# Reading an antibody interface with a YcfA family protein

The starting design is an antibody Fv that sits against a YcfA family protein, mainly through its heavy chain (HC) loops and the CDR-L2 region of its light chain (LC).

Target sequence: MPKLPAIEGDEFVKFLQKIGFEIIRTKGSHVRLKSKDGKYTTVPVHKNKILPKGLLRKIIREDLQIELNEFLRLYSDFKKGKK

Starting design: VH: QVQLVQSGAEVKKPGSSVKVSCKASGGSIGKSPVSWVRQAPGQGLEWMGWIDLLRGKINYAQKFQGRVIITADESSNTAYMELNSLKSEDTAVYYCAKSYNSIYKFGGGLFNYYIGIWGQGTMVTVSS VL: DIVLTQTPLSLPVSLGDQASISCRSSQSLLLSDGDNSLHWYLQKPGQSPKLLIYKGSYRASGVPDRFSGSGSGTDFTLKISRVEAEDLGVYFCSQVSSSGLITFGAGTKLELK

This is the structural model for those sequences.
């Protein structure tokens, strides 16, 4: 099983925006995003807090619905500053 | 992990219909397209169509247009495929399959889907 | 409609051999991001197909690194560096068109000599 990186909520929101999500709503600490093809996800953003790994896995599997290695590859590219 | 569990094998007479169910666990049936693919004994894979509840779209392969009805029910987390006017040539294993998104590299944002997870298959035998 | 032509249809091997399977598309499968809308599946005897390679060259989670996919546009190759008994079965290439239509190649049966 590939291991997920530790990701803060605000960084994950930036990643989602880079792959085509737009912020449509912020309610309290929760940021709701929508992709152009109509997928939704909600990310809790708390200063200096890492997303729980279980939540991150659930977002990848259920909201993004991408192959796990694809997520790891895209996120790695995002961390490198996106060539 | 998402799993797809299909209804049991069926024996049908020509001219009748069959409806196969496909229940998802570990994920939602409605958040990516669900395809139906069949395989006649000793033959290759033949895509029948898919339903994309998220976008409200259904696509059928031309060969099955007018005979196949693909539906899904989010409340029961189940997809269905109904094939009408059965013939002996419709004897096959019928698979449901759930797609993964194909995310374009940064700057694209367009999602194309590809089949990721397959059900166990349902044998449908059509005999006179 | 996009046609996928697989060669060979039958590939007899000995365990430990390298195997190479071709898939040729009637239309380019190249996407705007440089990846291809071409995927490979393995169906082991008595089992459902399983995803092996996606987008031309990426291994699905849990797929051993002896499997590799290459090619772009219209010509694609799946290679197995050292065939093991668990690799026997039928390999299918698949494409997804821009309109979401899916087709499969006819399959390549990898079998012992």
């Amino acid at each position: 099983m590939p291991k997920l990186p530790a990701i803060e909520g605000d960084e994950f929101v930036k990643f989602l925006q880079k792959i085509g999500f737009e912020i449509i709503r912020t309610k309290g600490s929760h940021v709701r995003l929508k992709s152009k093809d109509g997928k939704y996800t909600t990310v809790p953003v708390h200063k200096n807090k890492i997303l729980p790994k279980g939540l991150l896995r659930k977002i990848i599997r259920e909201d993004l619905q991408i192959e796990l290695n694809e997520f790891l590859r895209l996120y790695s590219d995002f961390k490198k500053g996106k060539k | 992990q998402v799993q797809l569990v299909q209804s049991g094998a069926e024996v049908k007479k020509p001219g009748s219909s069959v409806k196969v169910s496909c229940k998802a666990s570990g994920g939602s049936i409605g958040k990516s397209p669900v395809s139906w693919v069949r395989q006649a004994p000793g033959q290759g894979l033949e895509w029948m169509g898919w339903i994309d509840l998220l976008r409200g779209k259904i696509n059928y392969a031309q060969k099955f247009q007018g005979r196949v009805i693909i539906t899904a029910d989010e409340s029961s987390n189940t997809a269905y495929m109904e094939l009408n006017s059965l013939k002996s040539e419709d004897t096959a294993v019928y698979y449901c399959a759930k797609s993964y998104n194909s995310i374009y590299k940064f700057g694209g944002g367009l999602f194309n889907y590809y089949i990721g997870i397959w059900g166990q298959g349902t044998m449908v035998t059509v005999s006179s | 409609d996009i046609v996928l032509t697989q060669t060979p249809l039958s590939l007899p091997v000995s365990l430990g051999d390298q195997a190479s399977i071709s898939c040729r598309s009637s239309q380019s499968l190249l996407l705007s991001d440089g990846d291809n809308s071409l995927h490979w599946y393995l169906q082991k005897p008595g089992q459902s197909p399983k995803l092996l390679i996606y987008k031309g060259s990426y291994r699905a989670s849990g797929v051993p690194d002896r499997f590799s996919g290459s090619g772009s546009g219209t010509d694609f190759t799946l290679k197995i560096s050292r065939v093991e008994a668990e690799d026997l079965g039928v390999y299918f290439c698949s494409q997804v068109s821009s309109s979401g239509l899916i087709t499969f190649g006819a399959g390549t049966k990898l079998e012992l000599k």

Every structure and effect described here comes from a computed prediction of the interface, not from measurement. Numbering is sequential along each chain, and residues without an HC or LC label belong to the target.

HC Ser32, HC Lys98 and HC Asn101 hydrogen-bond to Gln65 in a target loop. HC Ile103 and HC Phe106 lie against Ile19 and nearby residues, while the LC meets the polar stretch from Glu67 to Arg73.

## Trial 1

HC Tyr100 rests on Ile66 and Glu67, HC Asn101 hydrogen-bonds to Lys39, Leu64 and Gln65, and HC Tyr114 grazes Glu67. Are HC Y100N, N101I and Y114P bad news for binding?

Yes, predicted binding is far worse, and no reliable pose emerges. Losing aromatic packing and polar bonds together may be responsible.

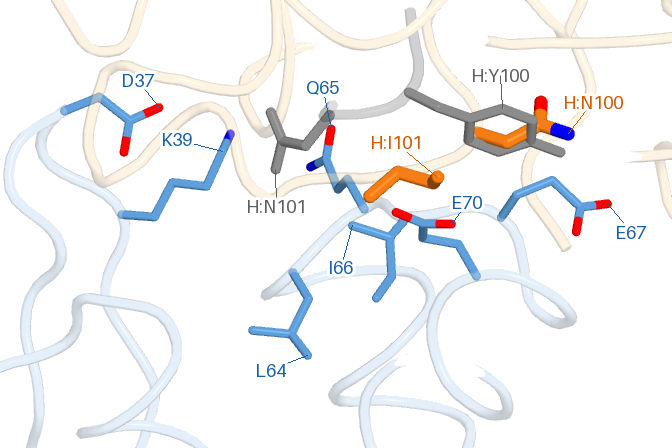
HC N101I and Y100N are overlaid on the earlier pose near Lys39, Gln65 and Ile66, with old side chains gray, new ones orange and target residues blue. Only one of the repeated predictions is pictured each time, with dashes for its possible hydrogen bonds; a bond that most other predictions lack is treated as absent in the text.

## Trial 2

HC Lys105 has no stable contact, HC Phe111 leans on Asp37, and the LC Arg59 backbone bonds to Asn69. In the model, do HC K105H, HC F111S and LC R59Y tighten or loosen the complex?

They loosen it greatly. The binder's placement becomes uncertain, so contacts cannot show which mutation matters.

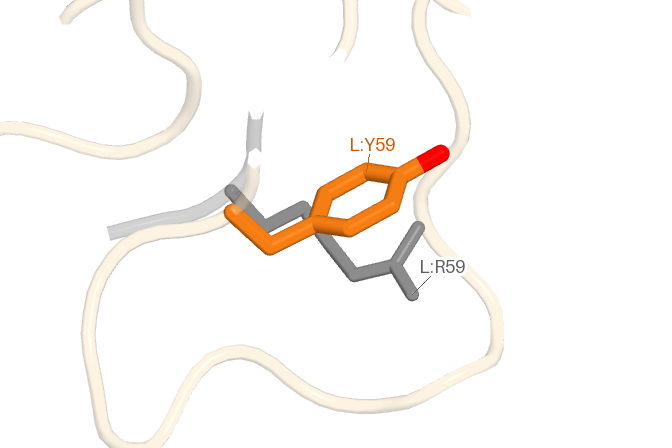
LC R59Y is shown with no target residue near enough to draw.

## Trial 3

HC Ser99 brushes Gln65, LC Tyr54 packs against Glu67 and hydrogen-bonds to Glu70, and LC Lys55 forms a salt bridge with Glu70. Does combining HC S99Y with LC Y54H and K55Y weaken or strengthen the association?

It sharply weakens the predicted association, leaving no dependable pose. Glu70 plausibly needs its hydrogen-bonding and positively charged partners.

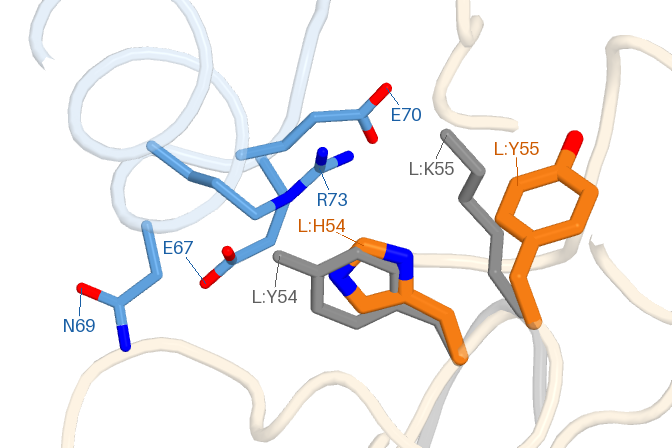
LC Y54H and K55Y appear beside Glu67, Glu70 and Arg73.

## Trial 4

The HC Gly26 backbone bonds to Arg61, HC Ile103 and HC Phe106 cover Ile19, and LC Tyr54 holds Glu70. A quick check on HC G26K, I103A and F106S with LC Y54D: gain, loss, or wash?

A large predicted loss, with no settled pose. Smaller side chains probably bury less hydrophobic surface, and the new aspartate may repel Glu67 and Glu70.

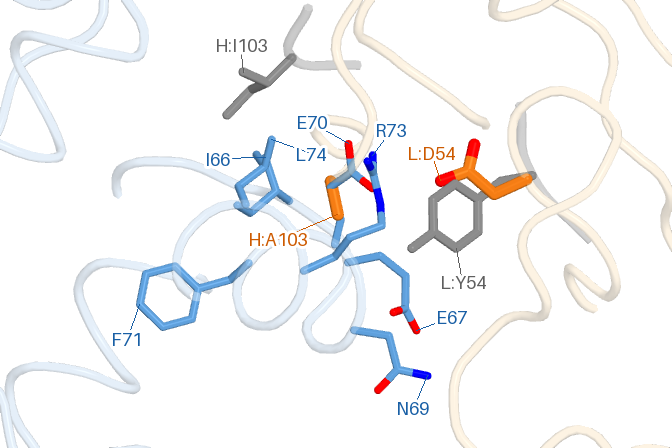
HC I103A and LC Y54D are overlaid on the earlier pose near Ile66, Glu70 and Leu74.

## Trial 5

LC Tyr58 lies against Arg73 and hydrogen-bonds to it. Would you expect LC Y58E to help the binder engage?

No, it is predicted to hinder engagement, and the pose becomes uncertain. Glutamate could pair with arginine, but charge apparently cannot replace the tyrosine's ring and hydroxyl.

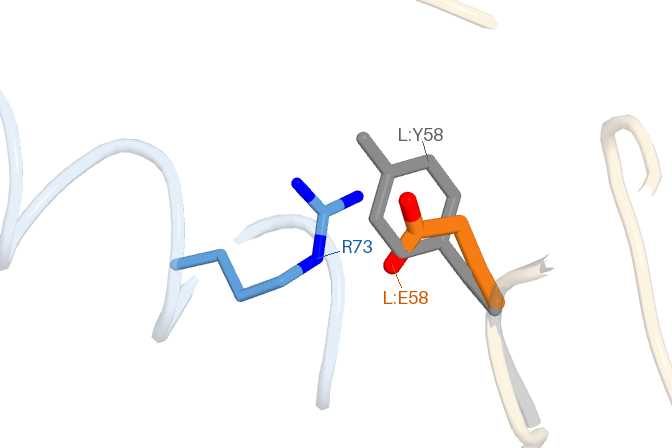
LC Y58E is shown with Arg73.

## Trial 6

LC Ser61 hydrogen-bonds to Glu67 through both backbone and side chain. Is LC S61D bad news for binding?

Yes, predicted binding falls, and the model cannot place the binder reliably. The likely problem is trading a hydrogen-bond donor for a negative charge beside a glutamate.

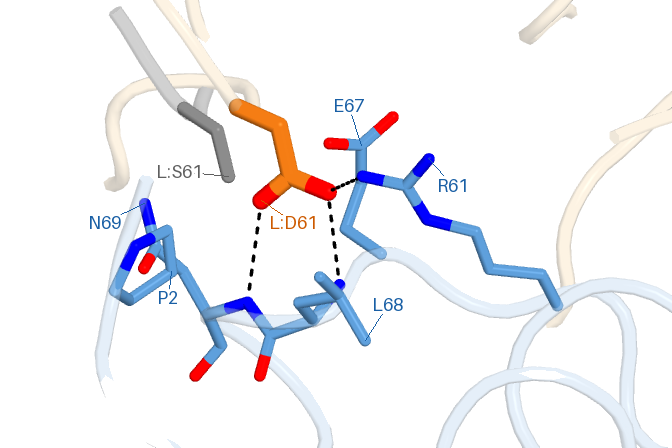
LC S61D appears among Arg61, Glu67 and Asn69.

## Trial 7

HC Tyr104, in CDR-H3, makes no lasting contact with the target. In the model, does HC Y104F tighten or loosen the complex?

It tightens it greatly, and the mutation is carried forward. HC Phe104 nestles among Ile19, Phe21, Ser35, Lys39, Leu64 and Ile66, and forms a backbone hydrogen bond with Lys36. Removing the hydroxyl probably lets the ring enter a largely hydrophobic pocket, where burying a polar group would be costly. HC Asn101 also gains a bond to Asp37, while HC Lys31 loses a salt bridge with Asp63.

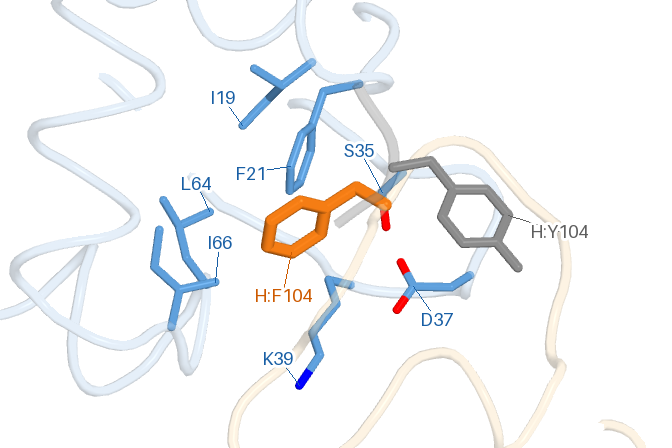
HC Y104F is shown among Ile19, Phe21, Leu64 and Ile66, with the old binder overlaid on the new pose.

## Trial 8

HC Lys31 contacts Lys39 and Gln65, HC Ser102 grazes Glu70, and LC Tyr58 holds Arg73. Do HC K31R, HC S102I and LC Y58L weaken or strengthen the association?

They weaken the predicted association relative to the best design so far. HC Arg31 restores the Asp63 salt bridge, but LC Leu58 touches Arg73 without a hydrogen bond, and HC Phe104 loses Ile19 and Phe21. Those losses probably outweigh the gain.

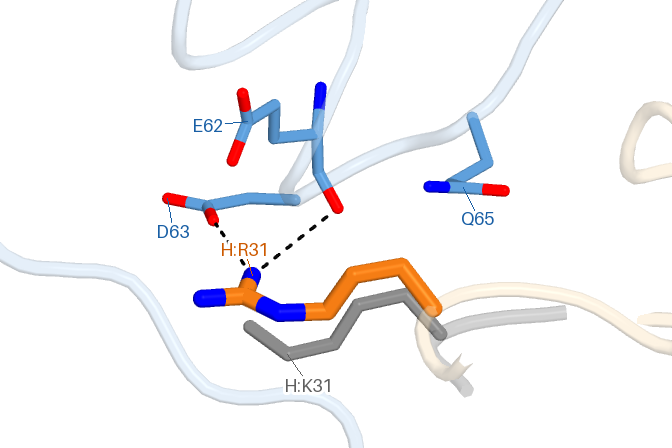
HC K31R appears near Glu62, Asp63 and Gln65.

## Trial 9

HC Gly26 bonds to Arg61, HC Lys105 now rests on Ile19, and HC Gly108 skims Lys36 and Asp37. Are HC G26T, K105L and G108D a gain, a loss, or a wash?

A large predicted loss. None of the new residues keeps a stable contact, and HC Ser28 loses its bond to Glu62. Replacing flexible glycines may distort the loops, though the lysine change could matter as much.

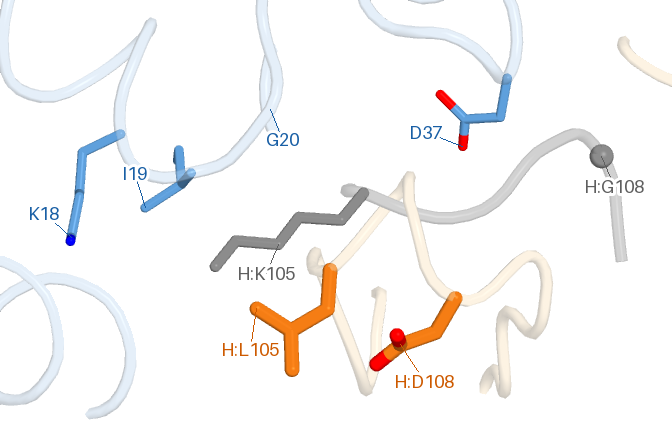
HC K105L and G108D are shown with Lys18, Ile19 and Asp37.

## Trial 10

LC Ser61 now hydrogen-bonds to both Glu67 and Asn69. Would you expect LC S61E to help engagement?

No, modelled engagement suffers. LC Glu61 forms a salt bridge with target Arg61 but sits near the like charge of Glu67, and Arg61 loses its contacts with HC Val2 and HC Gly26. As with aspartate, an acid seems a poor substitute for the hydroxyl.

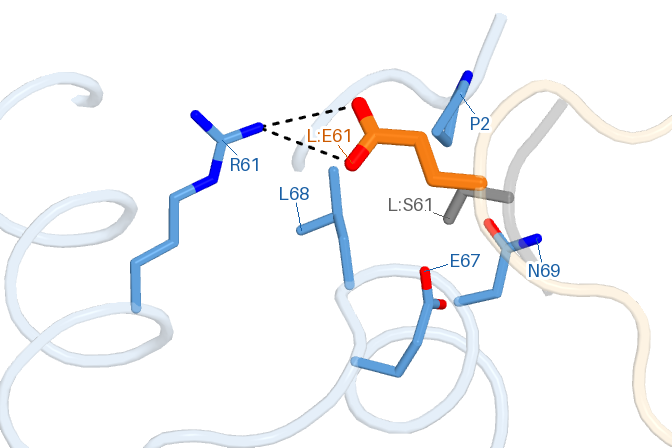
LC S61E appears beside target Arg61, Glu67 and Leu68.

## Trial 11

HC Gly27 grazes Glu62, the HC Ser28 backbone bonds to it, and HC Phe106 now only brushes Lys36 and Asp37. Are HC G27D, S28D and F106I bad news for binding?

Neither good nor bad: predicted binding is about the same, and they are not kept. HC Asp27 gains a bond to Gln65 while HC Asp28 lets go of Glu62, perhaps an even trade. HC Ile106 stays peripheral.

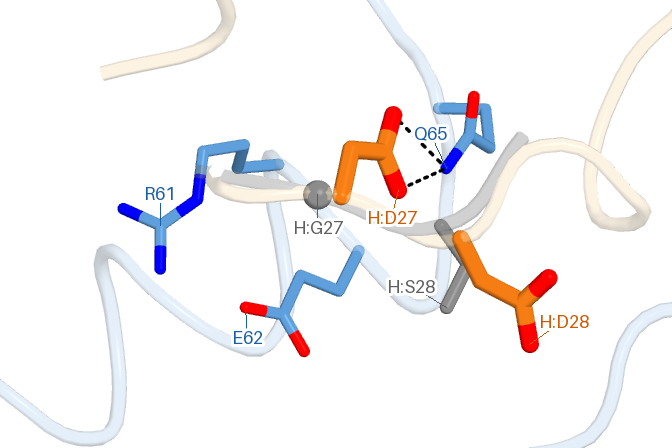
HC G27D and S28D are shown with Arg61, Glu62 and Gln65.

## Trial 12

HC Ser102 skims Glu70, HC Phe104 fills the pocket, and LC Asp35 and LC Tyr58 both hold Arg73. Do HC S102K and F104Y with LC D35Y and Y58R tighten or loosen the modelled complex?

They loosen it greatly, leaving no trustworthy pose. The returning hydroxyl is one suspect. Another is that Arg73 would lose an acidic partner and face a positive charge.

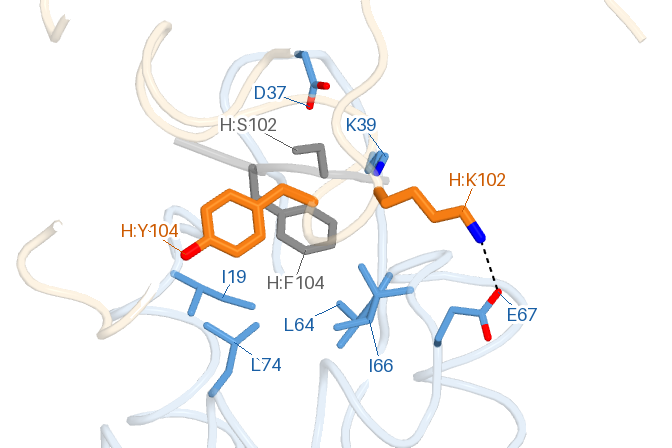
HC F104Y and S102K appear near Ile19, Leu64 and Ile66.

## Trial 13

The HC Ser28 backbone bonds to Glu62, HC Asn101 bonds to Asp37, Lys39 and Gln65, and HC Gly107 grazes Lys36 and Asp37. Do HC S28T, N101T and G107S weaken or strengthen the association?

They strengthen the predicted association, and all are carried forward. HC Thr28 adds a side-chain bond to Glu62. HC Thr101 packs against Lys39 and bonds to the backbone of Leu64 and Gln65, while HC Ser107 hardly touches the target. The threonines look like the contributors, but neither is tested alone.

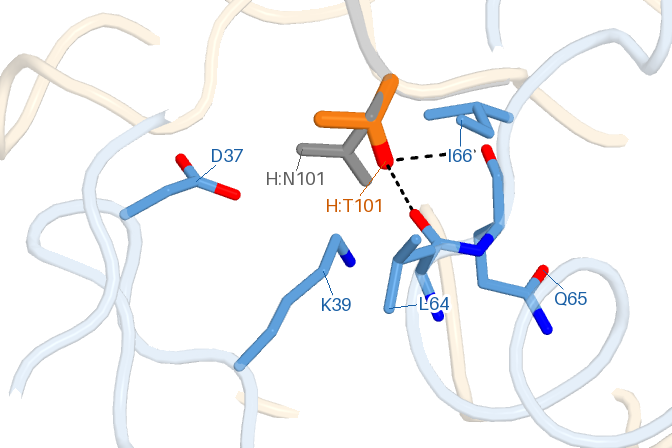
HC N101T is shown with Lys39, Leu64 and Gln65.

## Trial 14

HC Ser32 bonds to Gln65, HC Ser99 brushes it, HC Tyr100 covers Ile66 and Glu67, and LC Tyr54 spans Glu67 and Glu70. Take HC S32N, S99I and Y100W with LC Y54T: gain, loss, or wash?

A large predicted loss, with a shifted pose. HC Asn32 and HC Lys98 make no hydrogen bond to Gln65, HC Trp100 trades Ile66 for Gln65, and LC Thr54 has no stable contact. Extra bulk may crowd Gln65, while threonine seems too short to reach Glu70.

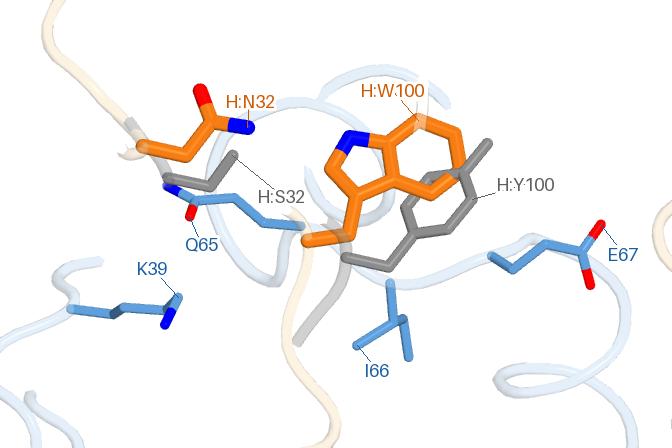
HC Y100W and S32N appear beside Gln65, Ile66 and Glu67.

## Trial 15

HC Phe104 occupies the pocket, HC Phe106 and HC Ser107 skim Lys36, and LC Ser61 bonds to Glu67 and Asn69. Would you expect HC F104L, F106W and S107W with LC S61R to help engagement?

No, predicted engagement is far poorer, with no clear pose. Leucine may underfill the pocket and arginine lacks the serine's hydroxyl, but the causes cannot be separated.

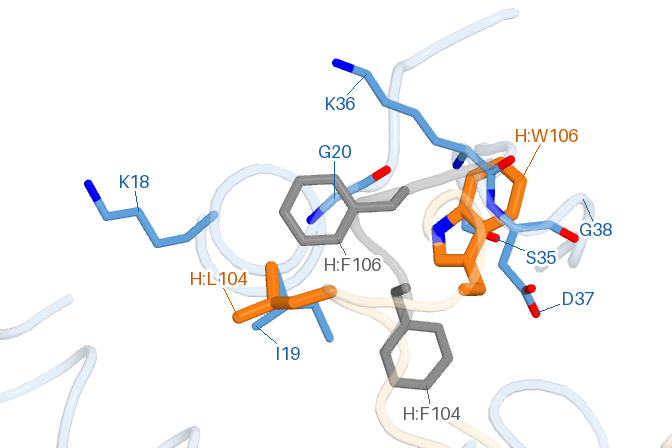
HC F104L and F106W are overlaid on the earlier pose near Ile19, Lys36 and Asp37.

## Trial 16

HC Lys105 leans on Ile19. Is HC K105V bad news for binding?

Yes, predicted binding is far worse. HC Val105 still touches Ile19, but HC Phe104 loses its backbone bond to Lys36, and HC Tyr113 its packing against Lys39. Lysine may support the loop's shape in a way that its own contacts do not explain.

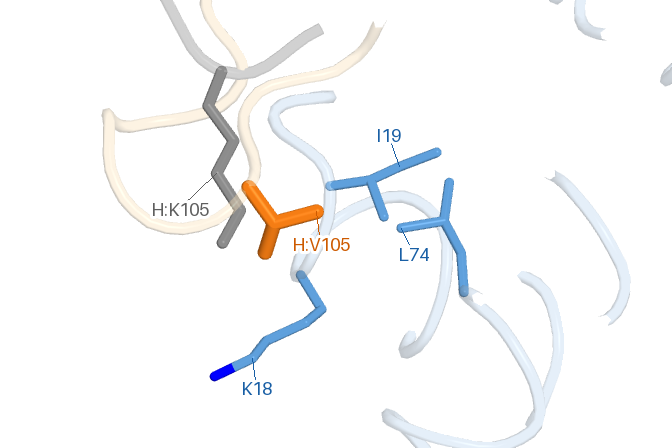
HC K105V is shown near Lys18, Ile19 and Leu74, with the old binder overlaid on the new pose.

## Trial 17

HC Phe104 sits in the pocket, HC Lys105 touches Ile19, and HC Phe106 grazes Lys36 and Asp37. In the model, do HC F104Y, K105I and F106L tighten or loosen the complex?

They loosen it greatly. HC Tyr104 and HC Leu106 make no lasting contact, while HC Ile103 and HC Ile105 settle against Ile19 and Leu74. That packing apparently cannot replace a buried ring.

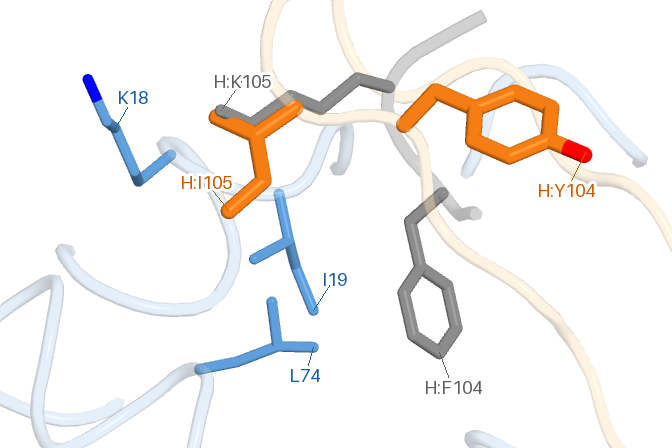
HC F104Y and K105I are shown near Lys18, Ile19 and Leu74, with the old binder overlaid on the new pose.

## Trial 18

HC Ser102 and HC Phe111 now lack stable contacts, HC Ile103 brushes Asp37, and LC Ser61 bonds to Glu67 and Asn69. Do HC S102A, I103W and F111Y with LC S61T weaken or strengthen the association?

They strengthen the predicted association and are kept. LC Thr61 preserves the serine's bonds and adds packing against Pro2, plausibly through its methyl group. The new HC residues make little or no contact, though they could help indirectly.

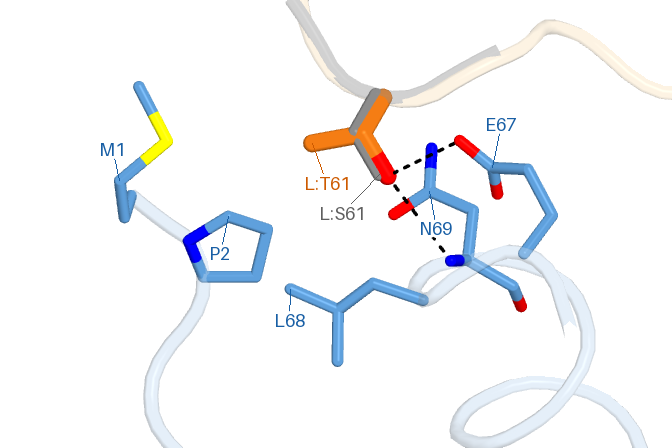
LC S61T appears with Pro2, Glu67 and Asn69.

## What this target wants

The best design overall carries HC S28T, N101T, S102A, I103W, Y104F, G107S and F111Y, plus LC S61T. It is predicted to bind far better than the start, with a confidently modelled interface.

Final design: VH: QVQLVQSGAEVKKPGSSVKVSCKASGGTIGKSPVSWVRQAPGQGLEWMGWIDLLRGKINYAQKFQGRVIITADESSNTAYMELNSLKSEDTAVYYCAKSYTAWFKFSGGLYNYYIGIWGQGTMVTVSS VL: DIVLTQTPLSLPVSLGDQASISCRSSQSLLLSDGDNSLHWYLQKPGQSPKLLIYKGSYRATGVPDRFSGSGSGTDFTLKISRVEAEDLGVYFCSQVSSSGLITFGAGTKLELK

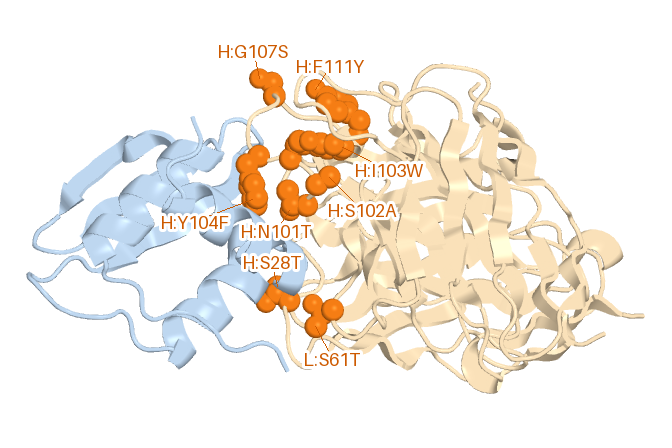
The final complex shows the target in pale blue, the binder in pale orange and the mutated side chains as orange spheres.

Most clearly, the predictions favor phenylalanine at HC 104, in the pocket lined by Ile19, Phe21, Leu64 and Ile66, with lysine retained at HC 105. They favor small hydroxyl side chains at HC 28, HC 32, HC 101 and LC 61, bonding along the stretch from Glu62 to Asn69. Tyrosines at HC 100, HC 113, LC 54 and LC 58 supply packing, while HC Lys98 and LC Lys55 partner Gln65 and Glu70.

The predictions argue against tyrosine at HC 104, valine at HC 105, and the acidic replacements tried at LC 58 and LC 61. Crowding Gln65 or replacing LC Tyr54 also looks risky, though that evidence comes only from combined mutations.